# Fitting a minibinder to a DUF458 domain-containing protein

The target, a DUF458 domain-containing protein from a Planctomycetota bacterium, has this sequence: MWQTLTGDDVPDIAAAVRALCAGGGKAIHIGTDSKQRALSADYVTVIAVLDPGFGGRILYRRERAPRSRSLAEKLFREVALSLEAAGLLQQQGLEAVTVHVDANGDSKHESSRFVGALSGMVVGHGFHVRIKPEAWCATHVADSIAKDEMHRAA

The starting design is a 79-residue minibinder: NKIKLKKKYLKFRKFFIKQFKNLMKFLDDIDEILEDYLDDSEESKKIRKKYYKKVDKAHEKFVKLGDKFIALYKKVEKL

Predicted starting complex, target first:
């Protein structure tokens, strides 16, 4: 179930995003991050609708899955979830979606070896891509929601 | 030429997206197999290590494919 930051349910995500995009000039950003636990992982997918100069609105969905076996699996599942969300919006005629990938192109980062494949999945599905350090939707927004729910559940 | 390059891109994109779906299903299948081997026994550790190697190889193969795909995408983008 998609939700607002205040915890309200959003049963029709495409309708909600369309309403937020009313009046034009809005930007749609999607990112996913996860918190790995001993046997499971909590994935948080975010849709951020930005209105330049006026801030933004956040809608998110939480999903539980088995713990990732590697950095590669974590990143590929995150991008798969983002692409699923982007696909729902695209099917309803919402365009110009940017998908954020929690991977850095700088070779000093372990994630750099996956950037080609991850970016390829995003652009191959017809979306714009952002990687670290500009991937704020994944690295900051989704991460914050994942950490906040962990503290609540504890 | 531009037409030939675009045709190559579209064919590769279809194949690449299919390989991603196959990889994700493979990972789900491994999750199911390993459900019974999550304990700390030496037998389970050995079995997990075997399958983790298979998962690593599958990821490496897909990463190499992705590098080729993104390189082709960049050529088409420039046109």
């Amino acid at each position: 179930m998609w939700q607002t930051l205040t915890g309200d349910d959003v049963p029709d995500i495409a309708a909600a995003v369309r309403a937020l995009c009313a009046g034009g000039g809005k930007a749609i950003h999607i990112g996913t991050d996860s918190k790995q636990r001993a046997l499971s992982a909590d994935y948080v997918t975010v849709i951020a609708v930005l209105d330049p100069g006026f801030g933004g609105r956040i809608l998110y969905r939480r999903e539980r899955a088995p713990r990732s076996r590697s950095l590669a699996e974590k990143l590929f599942r995150e991008v798969a979830l983002s692409l699923e969300a982007a696909g729902l919006l695209q099917q309803q005629g919402l365009e110009a979606v940017t998908v954020h990938v929690d991977a850095n192109g700088d070779s000093k980062h372990e994630s750099s070896r996956f950037v080609g494949a991850l970016s390829g999945m995003v652009v191959g599905h017809g979306f714009h891509v952002r990687i670290k350090p500009e991937a704020w939707c994944a690295t900051h927004v989704a991460d914050s929601i994942a950490k906040d729910e962990m503290h609540r559940a504890a | 030429n531009k037409i030939k390059l675009k045709k190559k891109y579209l064919k590769f994109r279809k194949f690449f997206i299919k390989q991603f779906k196959n990889l994700m299903k493979f990972l789900d299948d491994i999750d199911e197999i390993l459900e019974d081997y999550l304990d700390d026994s030496e037998e389970s550790k050995k079995i997990r290590k075997k399958y983790y190697k298979k998962v690593d190889k599958a990821h490496e193969k897909f990463v190499k494919l992705g590098d080729k795909f993104i390189a082709l995408y960049k050529k088409v983008e420039k046109l």

The site lies mainly on two target helices. One presents F76 and A80 beside the charged E73 and R77, with R69 on a neighboring loop. The other presents M121, V123 and H125 among the small residues G116, A117, G120 and G124. The binder meets this surface with two helices of its own.

All structures and changes in binding described here come from computation, not from experiment. Each step makes one or two substitutions in the baseline, the highest-ranking design up to that point, and is judged against it.

## The center of the interface and its rim

Step 1, G66A in helix 2, is predicted to be severely deleterious. The binder's G66 only grazes target G116 and A117, yet with alanine the complex can no longer be modelled with confidence. The helices probably approach too closely here to admit even a methyl group.

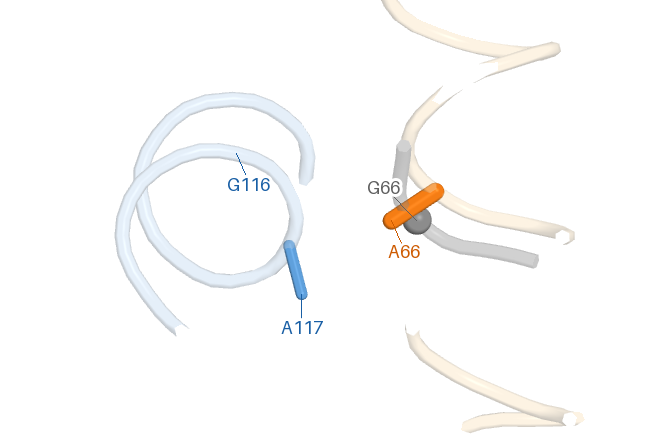
G66A beside target G116 and A117, with the old side chain gray, the new one orange and target residues blue. Dashes in these pictures mark polar contacts in a single prediction; the discussion ignores those that don't recur across predictions.

Step 2 combines F20W in helix 1 with E60G in helix 2 and ranks lower. Tryptophan meets the same target residues as phenylalanine (F76, A80 and M121), while glycine gives up a faint contact with target R113. The binder's F16 also loses target A117, and its D28 loses a salt bridge to target R77. The larger ring may shift helix 1, or glycine may weaken helix 2.

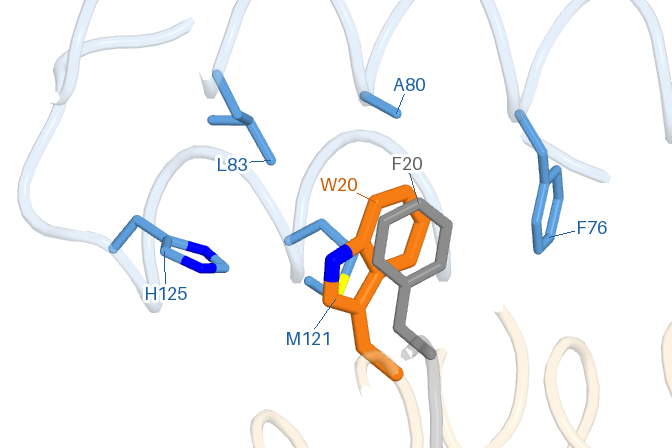
F20W with target F76, A80, L83, M121 and H125.

In step 3, I30V in helix 1 is predicted to be beneficial. Isoleucine rests against target R69, which the shorter valine only brushes. Elsewhere the binder's L27 gains target R77 and its V63 gains target F76, although F16 loses target A117. Trimming the rim may let the helices settle more favorably. V30 enters the baseline.

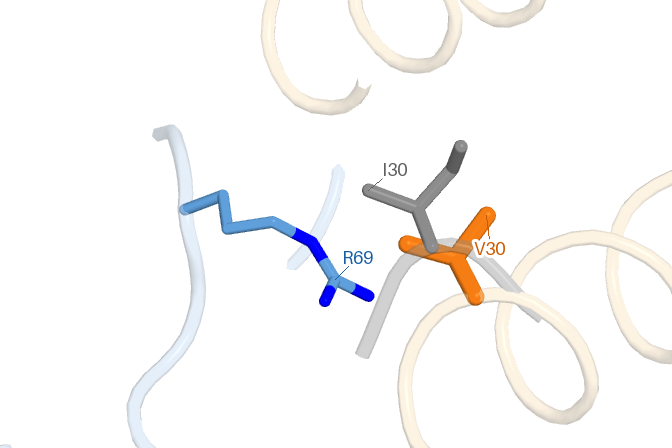
I30V next to target R69.

Step 4, F16H in helix 1, ranks lower. Both rings lie over target G120 and M121, and the variant even adds a salt bridge from the binder's E60 to target R113. The contacts alone do not explain the loss, but polar histidine is probably a poorer cover for this nonpolar patch.

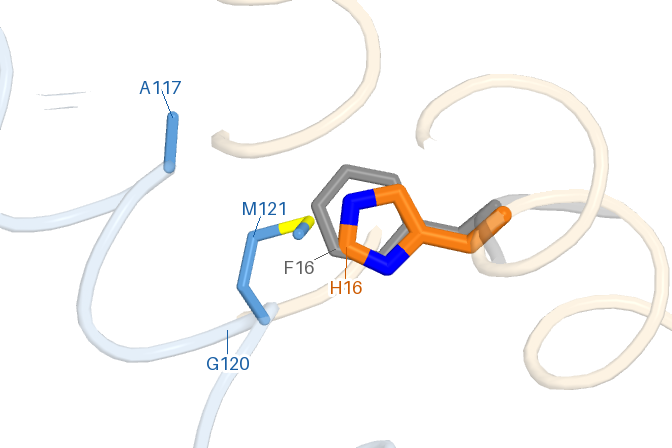
F16H with target A117, G120 and M121.

Step 5 pairs M24V in helix 1 with Y73V in helix 2 and is predicted to be highly damaging. In the baseline, M24 lies along target R77 and the binder's Y73 covers target V123; the variant yields no reliable bound arrangement. Valine is shorter than both and less suited to a helix, so either substitution could be responsible.

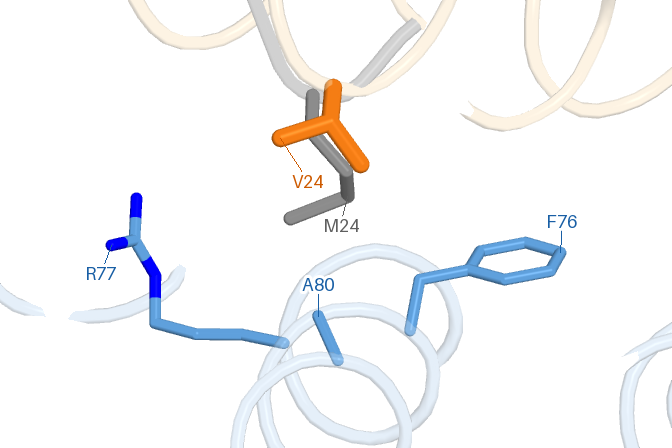
M24V with target F76, R77 and A80.

## The R69 loop and the patch around S119

Step 6, V30W with I70S, ranks far lower. Tryptophan makes no lasting contact where valine brushed target R69, and the binder's D31 loses its salt bridge to that arginine. L27 also parts from target E73 and R77. In helix 2, I70 covered target G116 and S119, whereas serine reaches only G116, hydrogen-bonding to its backbone. Both ends of the interface are altered, so the cause is unresolved.

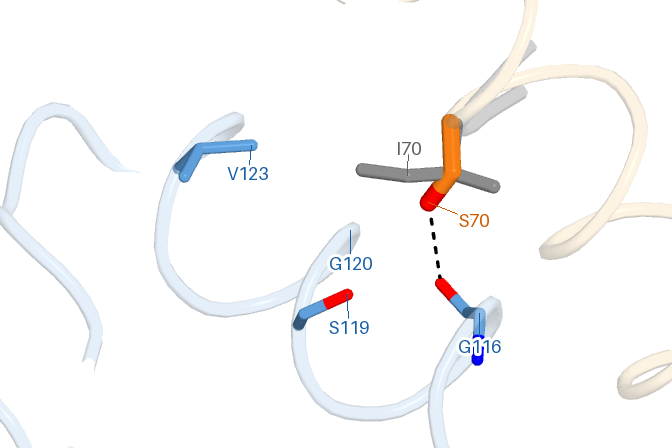
I70S with target G116, S119, G120 and V123.

In step 7, D31M and I70Q together are predicted to be strongly deleterious. Methionine keeps aspartate's contact with target P66 and removes a like-charge approach to target E73, but forfeits the salt bridges to target R69 and R77. The binder's L27 again loses target E73 and R77. Glutamine lies against target G116 and G120 and hydrogen-bonds to S119. Lost charge pairing and greater polarity at position 70 are both plausible costs.

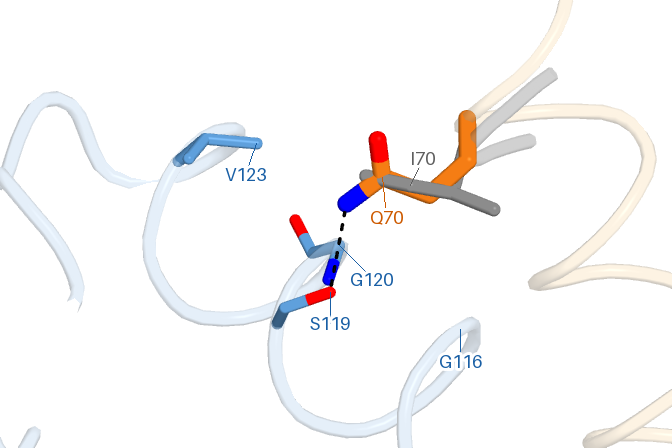
I70Q with target G116, S119, G120 and V123.

Step 8 introduces Y52N and I70Y, both in helix 2, and is predicted to be advantageous. Asparagine retains only a trace of tyrosine's contact with target R69. The new Y70 keeps target G116 and S119 and extends across G120 and V123, while the binder's F20 gains target H125. A broad ring suits a surface left flat by glycines, which suggests a role for Y70, though neither substitution is tested alone. Both join the baseline.

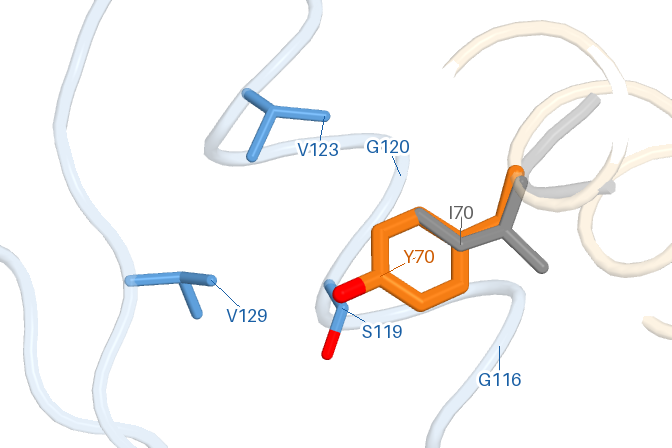
I70Y with target G116, S119, G120, V123 and V129.

Step 9, K21N with N52D, is predicted to be neutral. Position 21 in helix 1 has no persistent target contact with either side chain. Aspartate, like asparagine, only skims target R69 and forms no salt bridge, so a nearby opposite charge brings no evident gain. The baseline is unchanged.

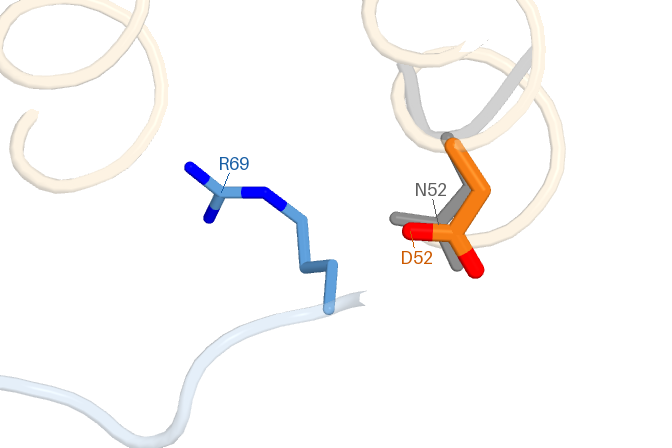
N52D beside target R69.

## The surface from F76 to G124

Step 10 makes L23F in helix 1 and F62W in helix 2, and the design ranks lower. Position 23 stays against target F76. W62 keeps target F76 and M121 but loses A117. The binder's F20 and M24 gain target F76 as V63 loses it, and R13 gains a hydrogen bond to the backbone of target G124. The contacts give no clear cause, though enlarging both residues may crowd the center.

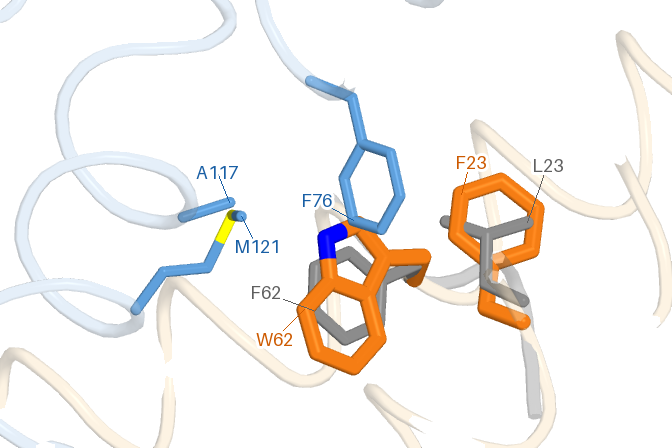
F62W and L23F with target F76, A117 and M121.

A large drop in rank follows F16Q and Y70D in step 11. Glutamine keeps target M121 but uncovers G120. Aspartate scarcely reaches target G116, abandoning tyrosine's span over S119, G120 and V123. A new salt bridge from the binder's E60 to target R113 does not compensate. Both substitutions replace a ring with a polar group, probably leaving the glycine-rich surface poorly covered.

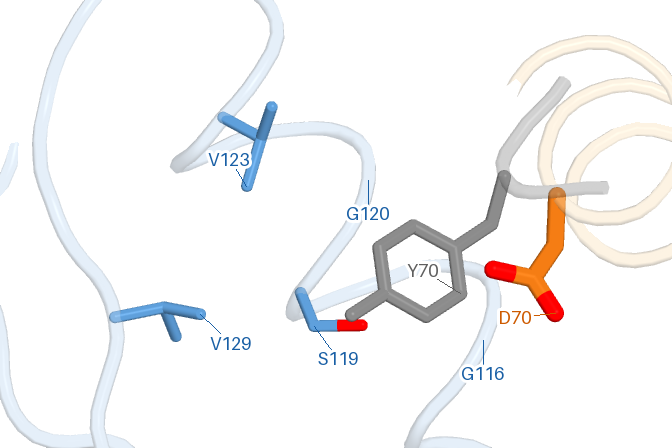
Y70D with target G116, S119, G120, V123 and V129.

Step 12, N52I with F69M, is predicted to be severely damaging. In the baseline, N52 grazes target R69 and the binder's F69, in helix 2, lies across target G120 and G124. The variant cannot be placed on the target with confidence. Flexible methionine may be a poor replacement for a flat ring, although isoleucine could also contribute.

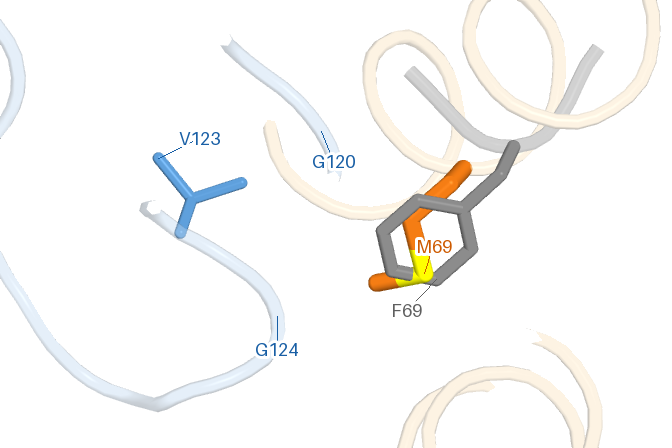
F69M with target G120, V123 and G124.

In step 13, R13M in helix 1 with F69Y ranks much lower. Methionine still meets target G124, and tyrosine still covers G120 and G124. The binder's I17 gains target G124, while Y70 loses target G120. These small shifts hardly explain so large an effect; the added hydroxyl may fit badly, or the arginine may matter more than its contact suggests.

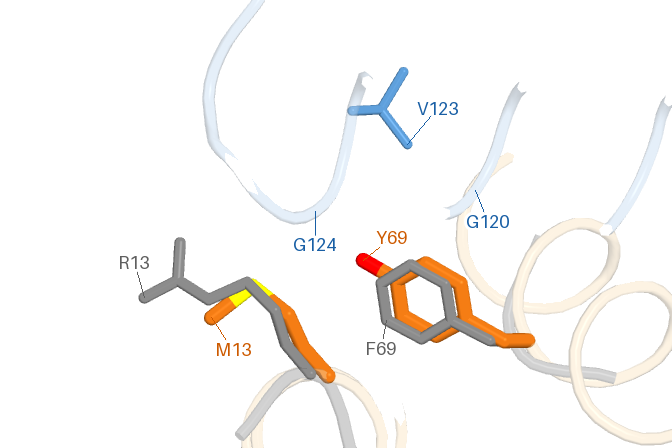
F69Y and R13M with target G120, V123 and G124.

Step 14 combines F20K with H59L in helix 2 and is predicted to be beneficial. F20 by now touches target A80, L83, M121 and H125; lysine keeps the last two and meets F76 instead of the others. Leucine retains histidine's contacts with target A72, E73 and F76. The binder's M24 and L27 gain target F76, and R13 hydrogen-bonds to the backbone of target G124, while F62 loses target A117 and V63 loses target F76.

Lysine's hydrocarbon stem can serve as a nonpolar contact with its charged tip in solvent, and leucine may suit the target's F76 ring better than histidine does. Their contributions cannot be separated, and both pass into the baseline.

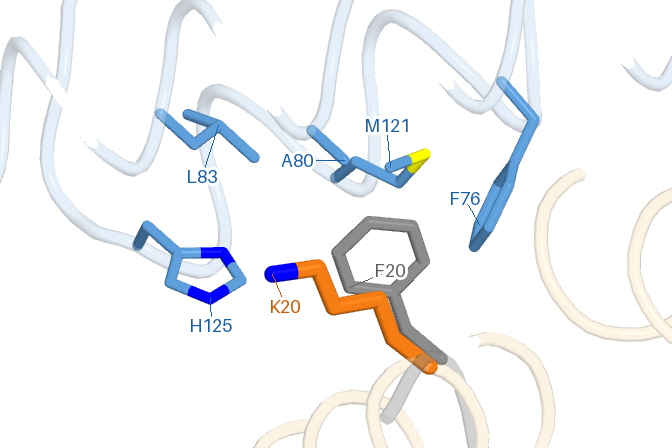
F20K with target F76, A80, L83, M121 and H125.

## The edges of the site

Step 15, V55R with F69L in helix 2, is predicted to be strongly deleterious. Arginine keeps valine's contact with target R69 and forms a salt bridge to target E73, but brings its positive charge close to R69. Leucine covers target G120 without reaching G124. In helix 1, F16, I17 and L27 lose target G120, H125 and E73, respectively. Repulsion and the missing ring may both count.

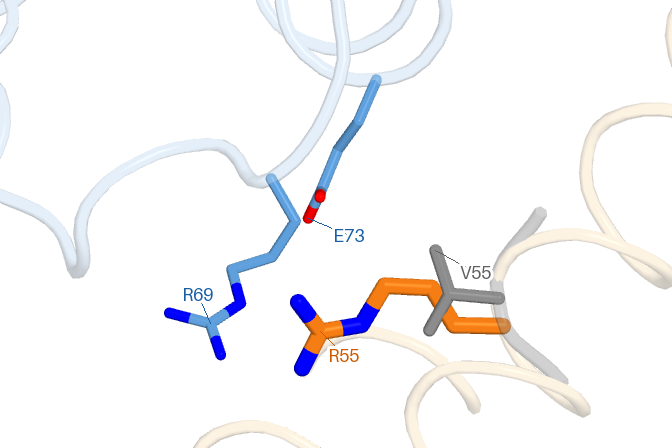
V55R with target R69 and E73.

In step 16, I17K in helix 1 is predicted to be tolerated, with little change in rank. Lysine leans on target H125 as isoleucine does, suggesting that either hydrocarbon surface suffices. The binder's K20 gains target A80, while R13 loses its hydrogen bond to target G124. The baseline keeps I17.

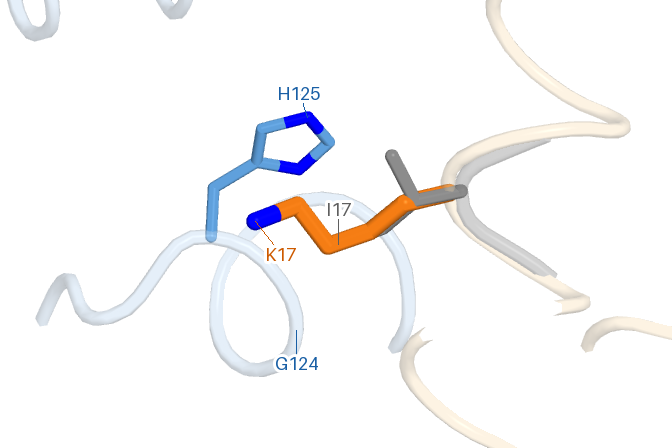
I17K beside target G124 and H125.

Step 17, M24W with N52Q, ranks about level with the baseline. Tryptophan adds target R77 and L81 to methionine's F76 and A80. Glutamine stays against target R69 and adds a hydrogen bond to its backbone. More contact does not translate into stronger predicted binding, and neither substitution is kept.

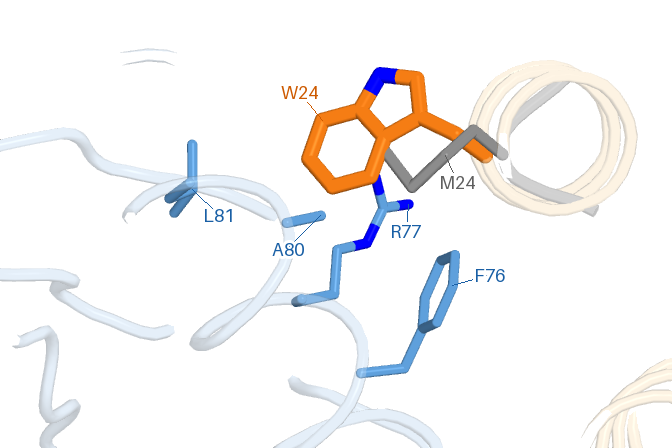
M24W with target F76, R77, A80 and L81.

## The assembled interface

The best design comes from step 14 and carries F20K, I30V, Y52N, H59L and I70Y. It ranks far above the start, and its interface is predicted with confidence.

Its sequence is: NKIKLKKKYLKFRKFFIKQKKNLMKFLDDVDEILEDYLDDSEESKKIRKKYNKKVDKALEKFVKLGDKFYALYKKVEKL

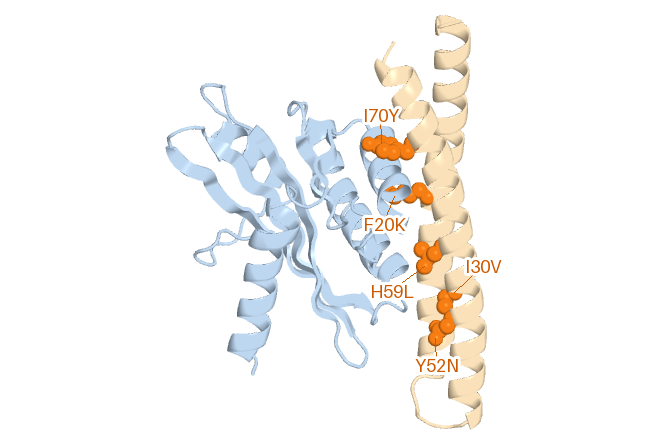
The whole final complex, with the target pale blue, the binder pale orange and the side chains that differ from the start as orange spheres.

## What this target wants

Over the target's glycine-rich helix, the predictions favor flat aromatic side chains at binder positions 16, 69 and 70, with glycine at 66 where the helices approach closely. F16 and G66 are supported by single substitutions. The evidence for F69 and Y70 comes from pairs, but every variant that replaces F69, or puts serine, glutamine or aspartate at 70, ranks far lower.

Around target F76, the favored design offers the nonpolar L23, M24, L27, L59 and F62, together with the stem of K20. At the charged rim, it uses D28 and D31 to pair with the target's arginines and keeps a small valine at 30. Position 17 accepts lysine, and position 52 appears to accept several polar side chains.

The predictions argue against a side chain at 66, polar replacements for the rings over the target's glycines, and probably extra bulk at 20, 30 or 62 or a positive charge beside target R69. In these models, an added hydrogen bond or salt bridge does not make up for lost nonpolar coverage.